Reading a nanobody interface on an anti-sigma factor antagonist

The surface in question combines a strand near the start of the target chain with the face of a helix, and it mixes hydrophobic side chains with charged ones. It belongs to an anti-sigma factor antagonist from Oceanotoga, possibly just one domain of that protein, and the binder covering it is a nanobody. All structures and outcomes here come from a structural model, so they are plausible predictions that no experiment has checked.

Target sequence: MKCEYEQKLDNKVLLVKISGDFDVYFHKQIKDDLNTAIEREGSRYIILDFKNLNYIDSSGLGSLISLIKNTSSLSKKLCIISPKSNILKIFALTKLDQVLTIFKDYEEALKSYELN

Starting nanobody: QVQLVESGGGSVQAGGSLRLSCAASGTTSSIYAMGWFRQAPGKEREGVAALRTNGLMSYYADSVKGRFTVSLDNAKNTVYLQMNSLKPEDTALYYCAASTNSRSLLSRPEDYNYWGQGTQVTVSA

Predicted starting complex, target first:
């Protein structure tokens, strides 16, 4: 389980690449670190890159929901890009796809937010 | 108290590689983040790459992403910066830093309370 972040587009975008398994063993620490970045960085757009995320369990889903709520409470926008098909299936089965903003890739997210 | 000792700086031609090392000693159990910052003449100190000591979170400046890799050997309390495909624009004094603040931002020098002496990296065209 690894998380990398960088600021893009003159600090307008916080791009967070999450890889490995987002589960009961790692979800709290990743959530706490991401919340710190979301709260203290000036970026108004948070993009979670799930391209290399292999698995998410109920604890990871709970942390993801918490991140979305915290981001919204700060009047910031959060989306997910490039989730693998197994992750999309989990989102559909739990109906999280109805509340998540999901894009194919980084370019599509930028177009949707009119940041290109 | 934490002490940071850097090594590995030097001169290299563009396209070359260098590896910086920074050994931490003292009360290292209180360190939550370690990383590398750089300052070129006439410019502000900027974050290069940093990580949480729990191994789960890292940061890279956009200008170095894909070329530089930060890593930590927890057993040795040593952070490394592998710098590949070096460019003249990477010429700067590179500082190792550590933070004892669990709420620190990895990217912000203001959140780091221990600093090394700096090691010069010079990249010629």
């Amino acid at each position: 389980m690894k998380c990398e972040y960088e600021q893009k587009l003159d600090n307008k975008v916080l791009l967070v690449k999450i890889s490995g398994d987002f589960d009961v063993y790692f979800h709290k620490q990743i959530k706490d670190d991401l919340n710190t970045a979301i709260e203290r960085e000036g970026s108004r757009y948070i993009i979670l890159d799930f391209k290399n995320l292999n698995y998410i369990d109920s604890s990871g889903l709970g942390s993801l929901i918490s991140l979305i709520k915290n981001t919204s409470s700060l009047s910031k926008k959060l989306c997910i890009i490039s989730p693998k098909s197994n992750i999309l299936k989990i989102f559909a089965l739990t109906k999280l796809d109805q509340v998540l903003t999901i894009f194919k890739d980084y370019e599509e997210a930028l177009k949707s937010y009119e940041l290109n | 108290q934490v002490q940071l000792v850097e090594s590995g700086g030097g001169s290299v031609q563009a396209g070359g590689s260098l590896r910086l090392s920074c050994a931490a000693s003292g009360t290292t159990s209180s360190i939550y983040a370690m990383g590398w910052f750089r300052q070129a003449p006439g410019k502000e100190r900027e974050g290069v790459a940093a990580l949480r000591t729990n191994g789960l979170m890292s940061y890279y400046a956009d200008s170095v992403k894909g070329r530089f890799t930060v890593s930590l050997d927890n057993a040795k309390n040593t952070v490394y910066l592998q710098m590949n495909s070096l460019k003249p624009e990477d010429t700067a004094l590179y500082y190792c830093a550590a933070s004892t603040n669990s709420r620190s931002l990895l990217s912000r020098p203001e959140d780091y309370n221990y600093w090394g002496q700096g090691t010069q990296v010079t990249v010629s065209a």

Numbering runs sequentially along each chain and follows no antibody scheme. At the outset, the nanobody's CDR2 loop lies along the target's strand at C3 and Y5, neighboring framework residues meet the target's E4, E6 and K8, and CDR3 reaches the helix around T36 to R40. Every mutation is in the nanobody, and each variant is compared with the parent, the best design up to that point.

Problem. What does L105D, in CDR3, do to the starting design?

Solution. The variant ranks far worse. Leucine rests against the target's T36, A37, R40 and E41, whereas with aspartate the model cannot place the nanobody reliably. A short, charged side chain probably suits this site poorly, since it offers little nonpolar surface and brings a negative charge near the target's E41.

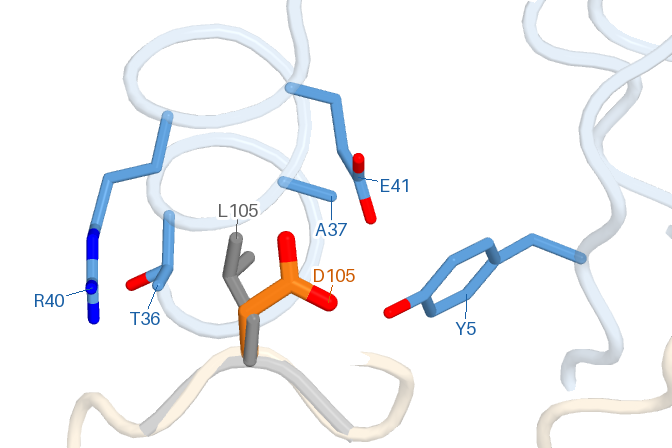
L105D, laid onto the parent's pose, near target Y5, T36, A37, R40 and E41, with the old side chain gray, the new one orange and target residues blue. In every panel, a dashed line is a polar contact in that particular model; the text goes by what most predictions agree on, which may be fewer bonds.

Problem. How does CDR2 respond to G55V together with Y59L?

Solution. Binding is predicted to be much worse. In the parent, G55 only grazes the target's K2, while Y59 lies against target Y5 and E6. The variant has no dependable pose. Valine may restrict a turn that needs glycine, or leucine may be a poor substitute for the ring, but the pair cannot tell us which.

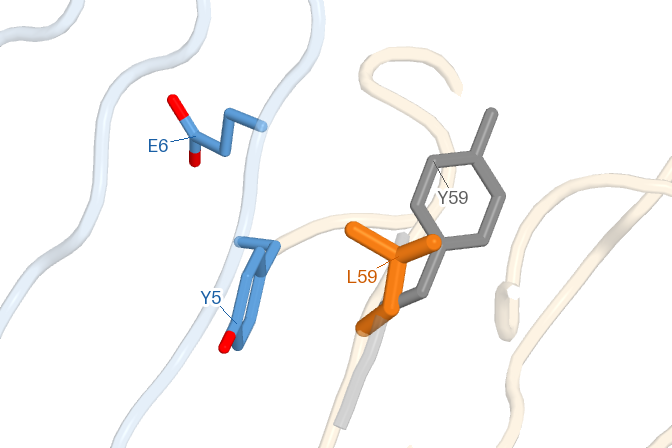
Y59L beside target Y5 and E6.

Problem. D111E lengthens an acidic CDR3 side chain by one carbon. What follows?

Solution. This variant ranks far better and becomes the parent. Both acids form a salt bridge with the target's R40, so the changes lie elsewhere. Nanobody R108 gains a salt bridge with target E41, R103 settles against target T36, and M57 trades target L34 for I30. Nanobody Y59 leaves target E6, and L106 loses its backbone hydrogen bond to target Y5. The longer reach may let CDR3 sit more comfortably.

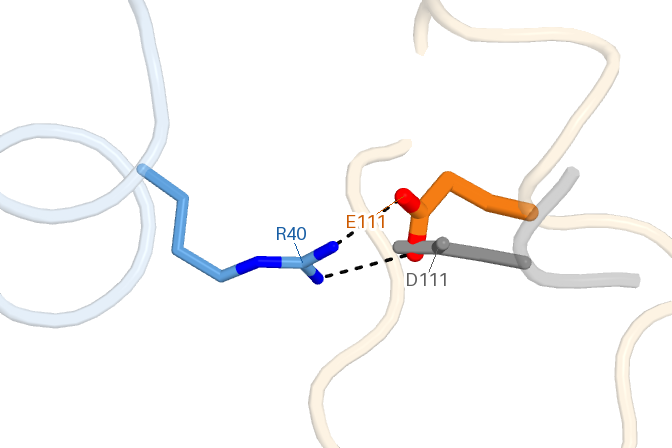
D111E beside target R40.

Problem. What about S107R and R108K, at adjacent CDR3 positions?

Solution. Together they are expected to reduce affinity. Serine hardly reaches the target's E41, and the new R107 forms a salt bridge with it while also touching target Q7. However, R108 already makes such a bridge in the parent, and K108 holds no lasting contact. The bridge has merely changed hands, and nanobody R103 no longer nestles against target T36.

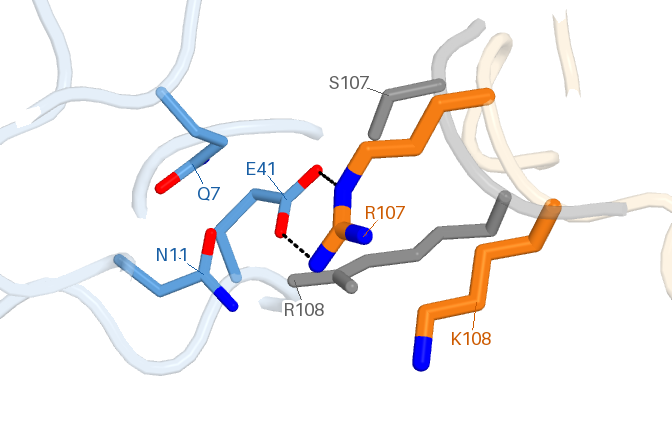
S107R and R108K near target Q7, N11 and E41.

Problem. Suppose phenylalanine enters both loops, as Y59F and L105F. How does the design fare?

Solution. The pair is predicted to be very damaging. The parent's Y59 leans on target Y5, and its L105 on target R40 and E41, but the variant finds no convincing placement. The ring may be too bulky at 105, though the missing hydroxyl at 59 could also matter.

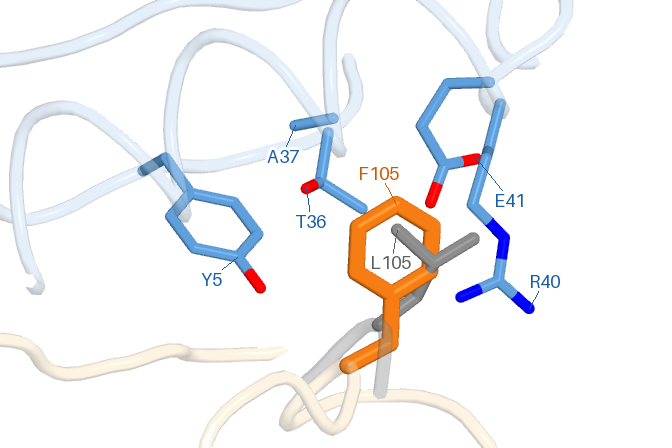
L105F among target Y5, T36, A37, R40 and E41.

Problem. L105I swaps leucine for its isomer. What is the effect?

Solution. It ranks far worse. Isoleucine keeps leucine's contacts with target R40 and E41 and adds T36. Elsewhere, nanobody L106 regains its hydrogen bond to target Y5, and M57 slips from target I30 back to L34. These contacts do not explain so large a drop. Possibly branching next to the backbone fits badly, so that shape matters here as well as hydrophobicity.

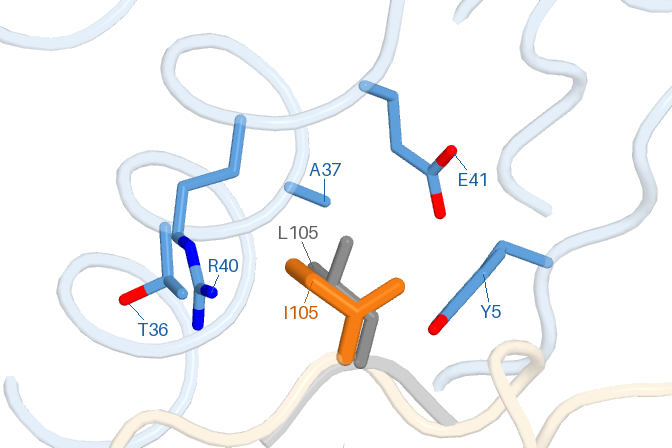
L105I among target Y5, T36, A37, R40 and E41.

Problem. Take S58T in CDR2 with R108E in CDR3. What happens?

Solution. The variant is predicted to bind far worse, and its pose is uncertain. In the parent, S58 pairs backbone to backbone with target C3 and Y5, which threonine could in principle also do. R108E turns the salt-bridge partner of target E41 into a like charge. That makes it the likelier culprit, although neither mutation is tested alone.

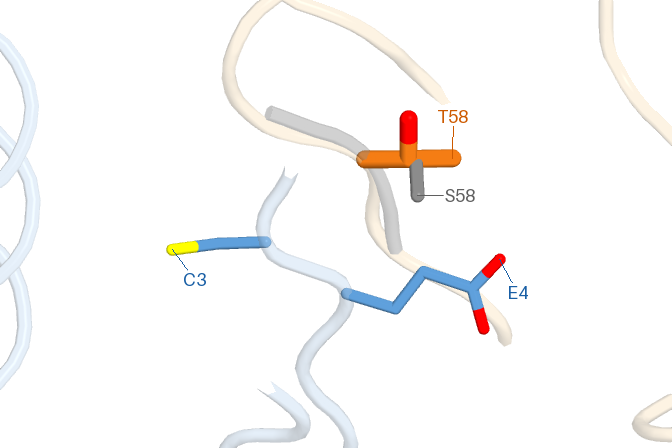
S58T beside target C3 and E4.

Problem. What comes of R52S, which puts a small polar residue in CDR2?

Solution. A large loss of affinity is expected. Arginine forms a salt bridge with the target's D33, and with serine the model settles on no clear arrangement. Serine has neither the charge nor the reach, which suggests that this bridge helps anchor the loop to the helix.

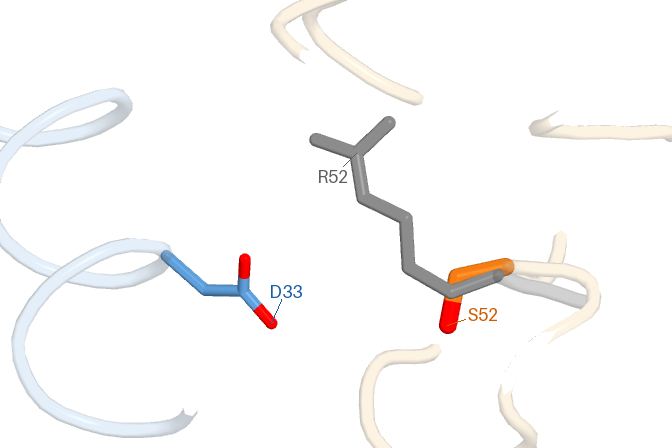
R52S beside target D33.

Problem. M57F and S58F place two rings side by side in CDR2. How do they compare with the parent?

Solution. They are predicted to be advantageous, and both are carried forward. F57 retains methionine's contacts with target C3, Y5, I30 and D33 and extends to Q29. F58 preserves the backbone pairing with target C3 and Y5 and lays its ring against K2, although nanobody G55 loses a backbone hydrogen bond to that lysine. Extra buried surface is a plausible reason, but the credit cannot be divided.

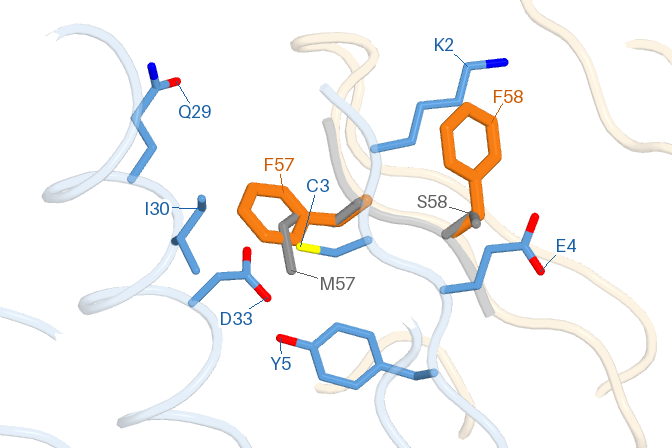
M57F and S58F among target K2, C3, E4, Y5, Q29, I30 and D33.

Problem. Now consider F57K. What does a positive charge do at this position?

Solution. The design ranks far worse. Phenylalanine sits between the target's strand and helix, touching C3, Y5, Q29, I30 and D33, while lysine leaves the complex without a trustworthy pose. Even with target D33 nearby, burying a charge in this largely nonpolar pocket probably costs too much.

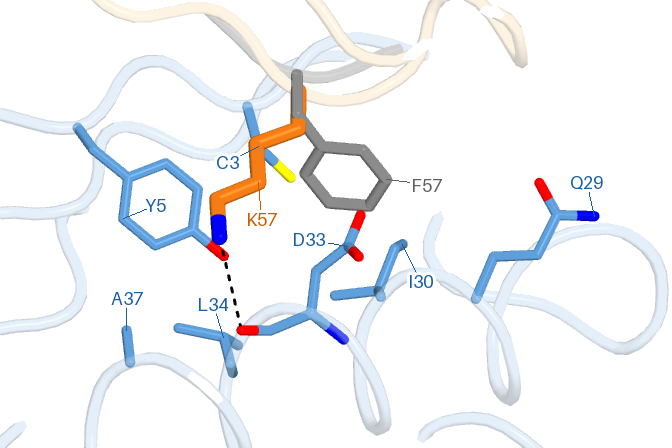
F57K among target C3, Y5, Q29, I30, D33, L34 and A37.

Problem. And the opposite charge, F57D?

Solution. Predicted binding again falls sharply. The ring's contacts give way to an unresolved placement. Aspartate is too short to fill the same space and may repel the target's D33. Since both charges do badly, the pocket appears to favor nonpolar bulk.

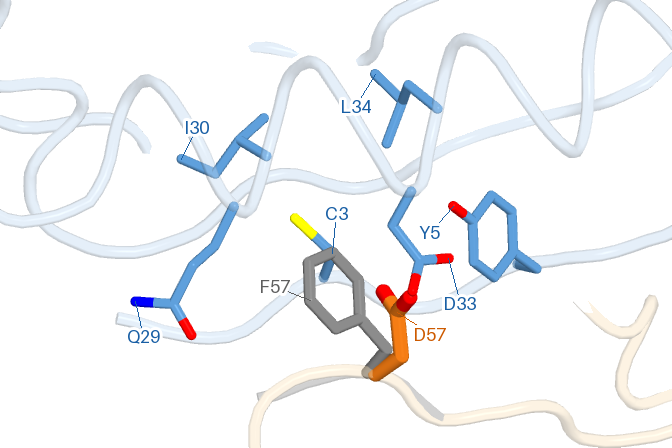
F57D, laid onto the parent's pose, among target C3, Y5, Q29, I30, D33 and L34.

Problem. One position earlier in CDR2, what is the result of L56F?

Solution. This variant ranks worse. Both leucine and phenylalanine touch the target's M1, F26 and Q29 and keep the backbone hydrogen bond with C3. The larger ring finds no new partner, and the unchanged contacts leave the decline unexplained.

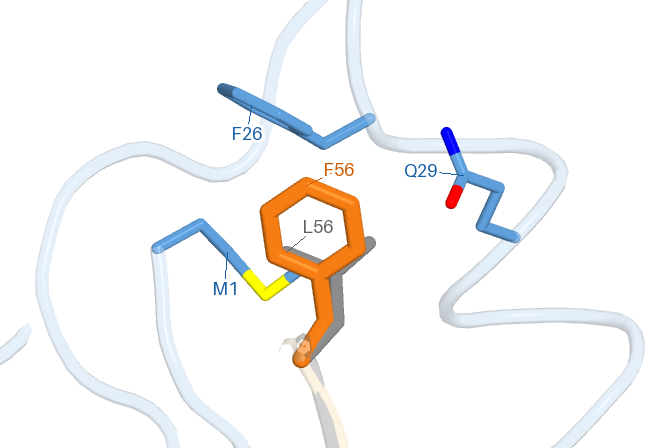
L56F beside target M1, F26 and Q29.

Problem. How does the design take F58M in CDR2 combined with L105N in CDR3?

Solution. The combination is expected to reduce affinity greatly, and no reliable pose emerges. It removes both the ring that covers target K2 and the leucine lying against target T36, R40 and E41. A polar asparagine fits the pattern of poor replacements at 105, but methionine's share is unknown.

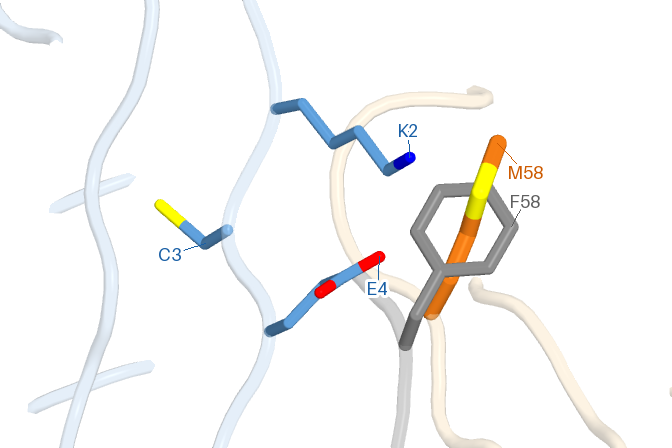
F58M beside target K2, C3 and E4.

Problem. What if F57L is paired with S107R?

Solution. The result ranks far below the parent. L57 still touches target C3, Y5 and D33 but no longer reaches Q29 or I30. R107 replaces serine's hydrogen bond to target E41 with a salt bridge and meets Q7, while nanobody R108 ends up near the like charge of target R40. New hydrogen bonds from nanobody N54 and L106 do not compensate. An underfilled pocket at 57 is a reasonable, unproven explanation.

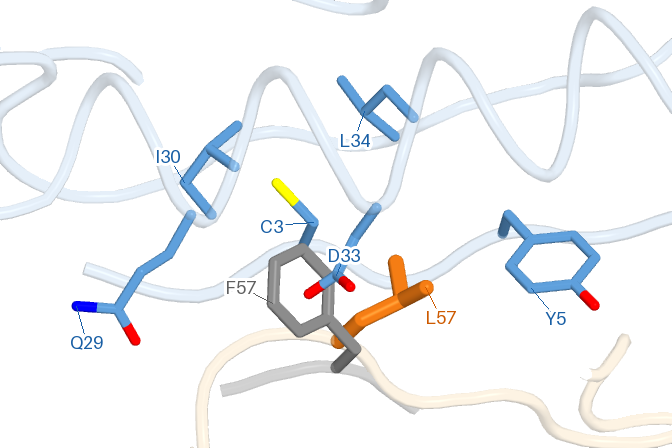
F57L among target C3, Y5, Q29, I30, D33 and L34.

Problem. N54L in CDR2 and R103M in CDR3 both introduce nonpolar side chains. Where does that lead?

Solution. It leads to much worse predicted binding. N54 only brushes target Q29, and L54 has no stable partner. M103 keeps a backbone hydrogen bond to target R40 but loses arginine's hydrogen bond to T36 and salt bridge with E39. Nanobody K65 and R108 also lose their bridges to target E6 and E41. The lost charge pairs probably outweigh the hydrogen bonds gained elsewhere.

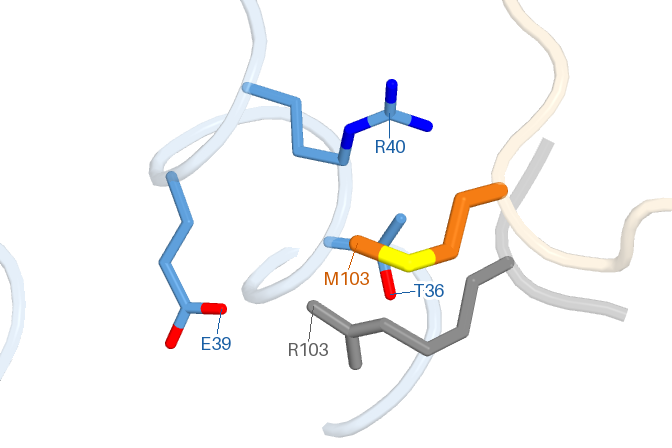
R103M beside target T36, E39 and R40.

Problem. Within CDR3, what do S107R and E111Y do together?

Solution. They are expected to enhance affinity, and both are kept. R107 exchanges serine's hydrogen bond for a salt bridge with target E41 and touches Q7, this time with R108 bridging E41 too. Y111 gives up the salt bridge with target R40 and rests against that arginine, as aromatic rings often do. Nanobody L105 also reaches target A37, though R103 nears the like charge of R40. S107R appears in two poorer variants as well, so its value may depend on its companions, or the gain may come from tyrosine.

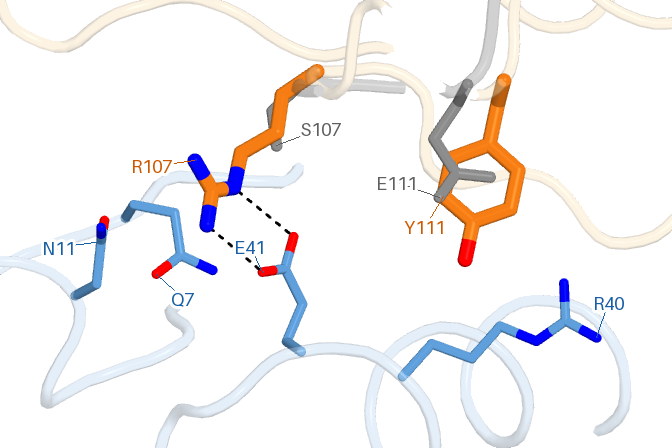
S107R and E111Y near target Q7, N11, R40 and E41.

This variant is the best overall. It carries M57F, S58F, S107R and D111Y, the last by way of glutamate, and ranks far better than the start, with a confidently modelled interface.

Final nanobody: QVQLVESGGGSVQAGGSLRLSCAASGTTSSIYAMGWFRQAPGKEREGVAALRTNGLFFYYADSVKGRFTVSLDNAKNTVYLQMNSLKPEDTALYYCAASTNSRSLLRRPEYYNYWGQGTQVTVSA

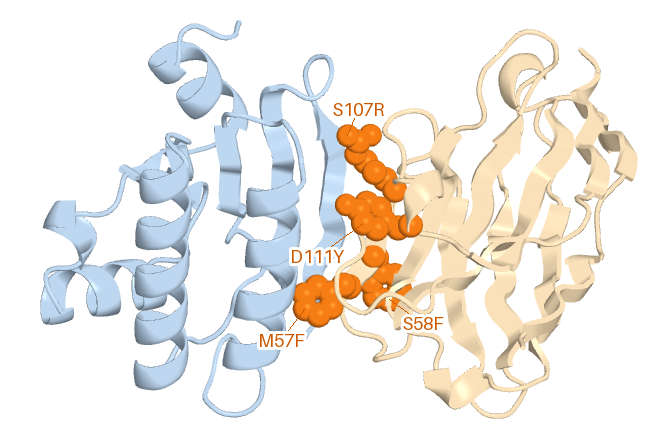
The whole final complex, with the target pale blue, the nanobody pale orange and side chains that differ from the start as orange spheres.

What, then, does this target want? The predictions favor a CDR2 whose backbone pairs with the target's C3 and Y5, with leucine at nanobody position 56 and phenylalanines at 57 and 58, the one at 57 filling the pocket between strand and helix. Along the helix they favor leucine at 105 and, facing target R40, glutamate over aspartate at 111, or tyrosine when accompanied by R107.

Around these contacts, the predictions favor arginines opposite the target's acids: R52 for D33, R103 for E39, and R107 with R108 for E41. Only the case for R52 rests on a single mutation. They argue against either charge at 57, a ring at 56, shortening 52 to serine, and replacing leucine at 105, even with its isomer.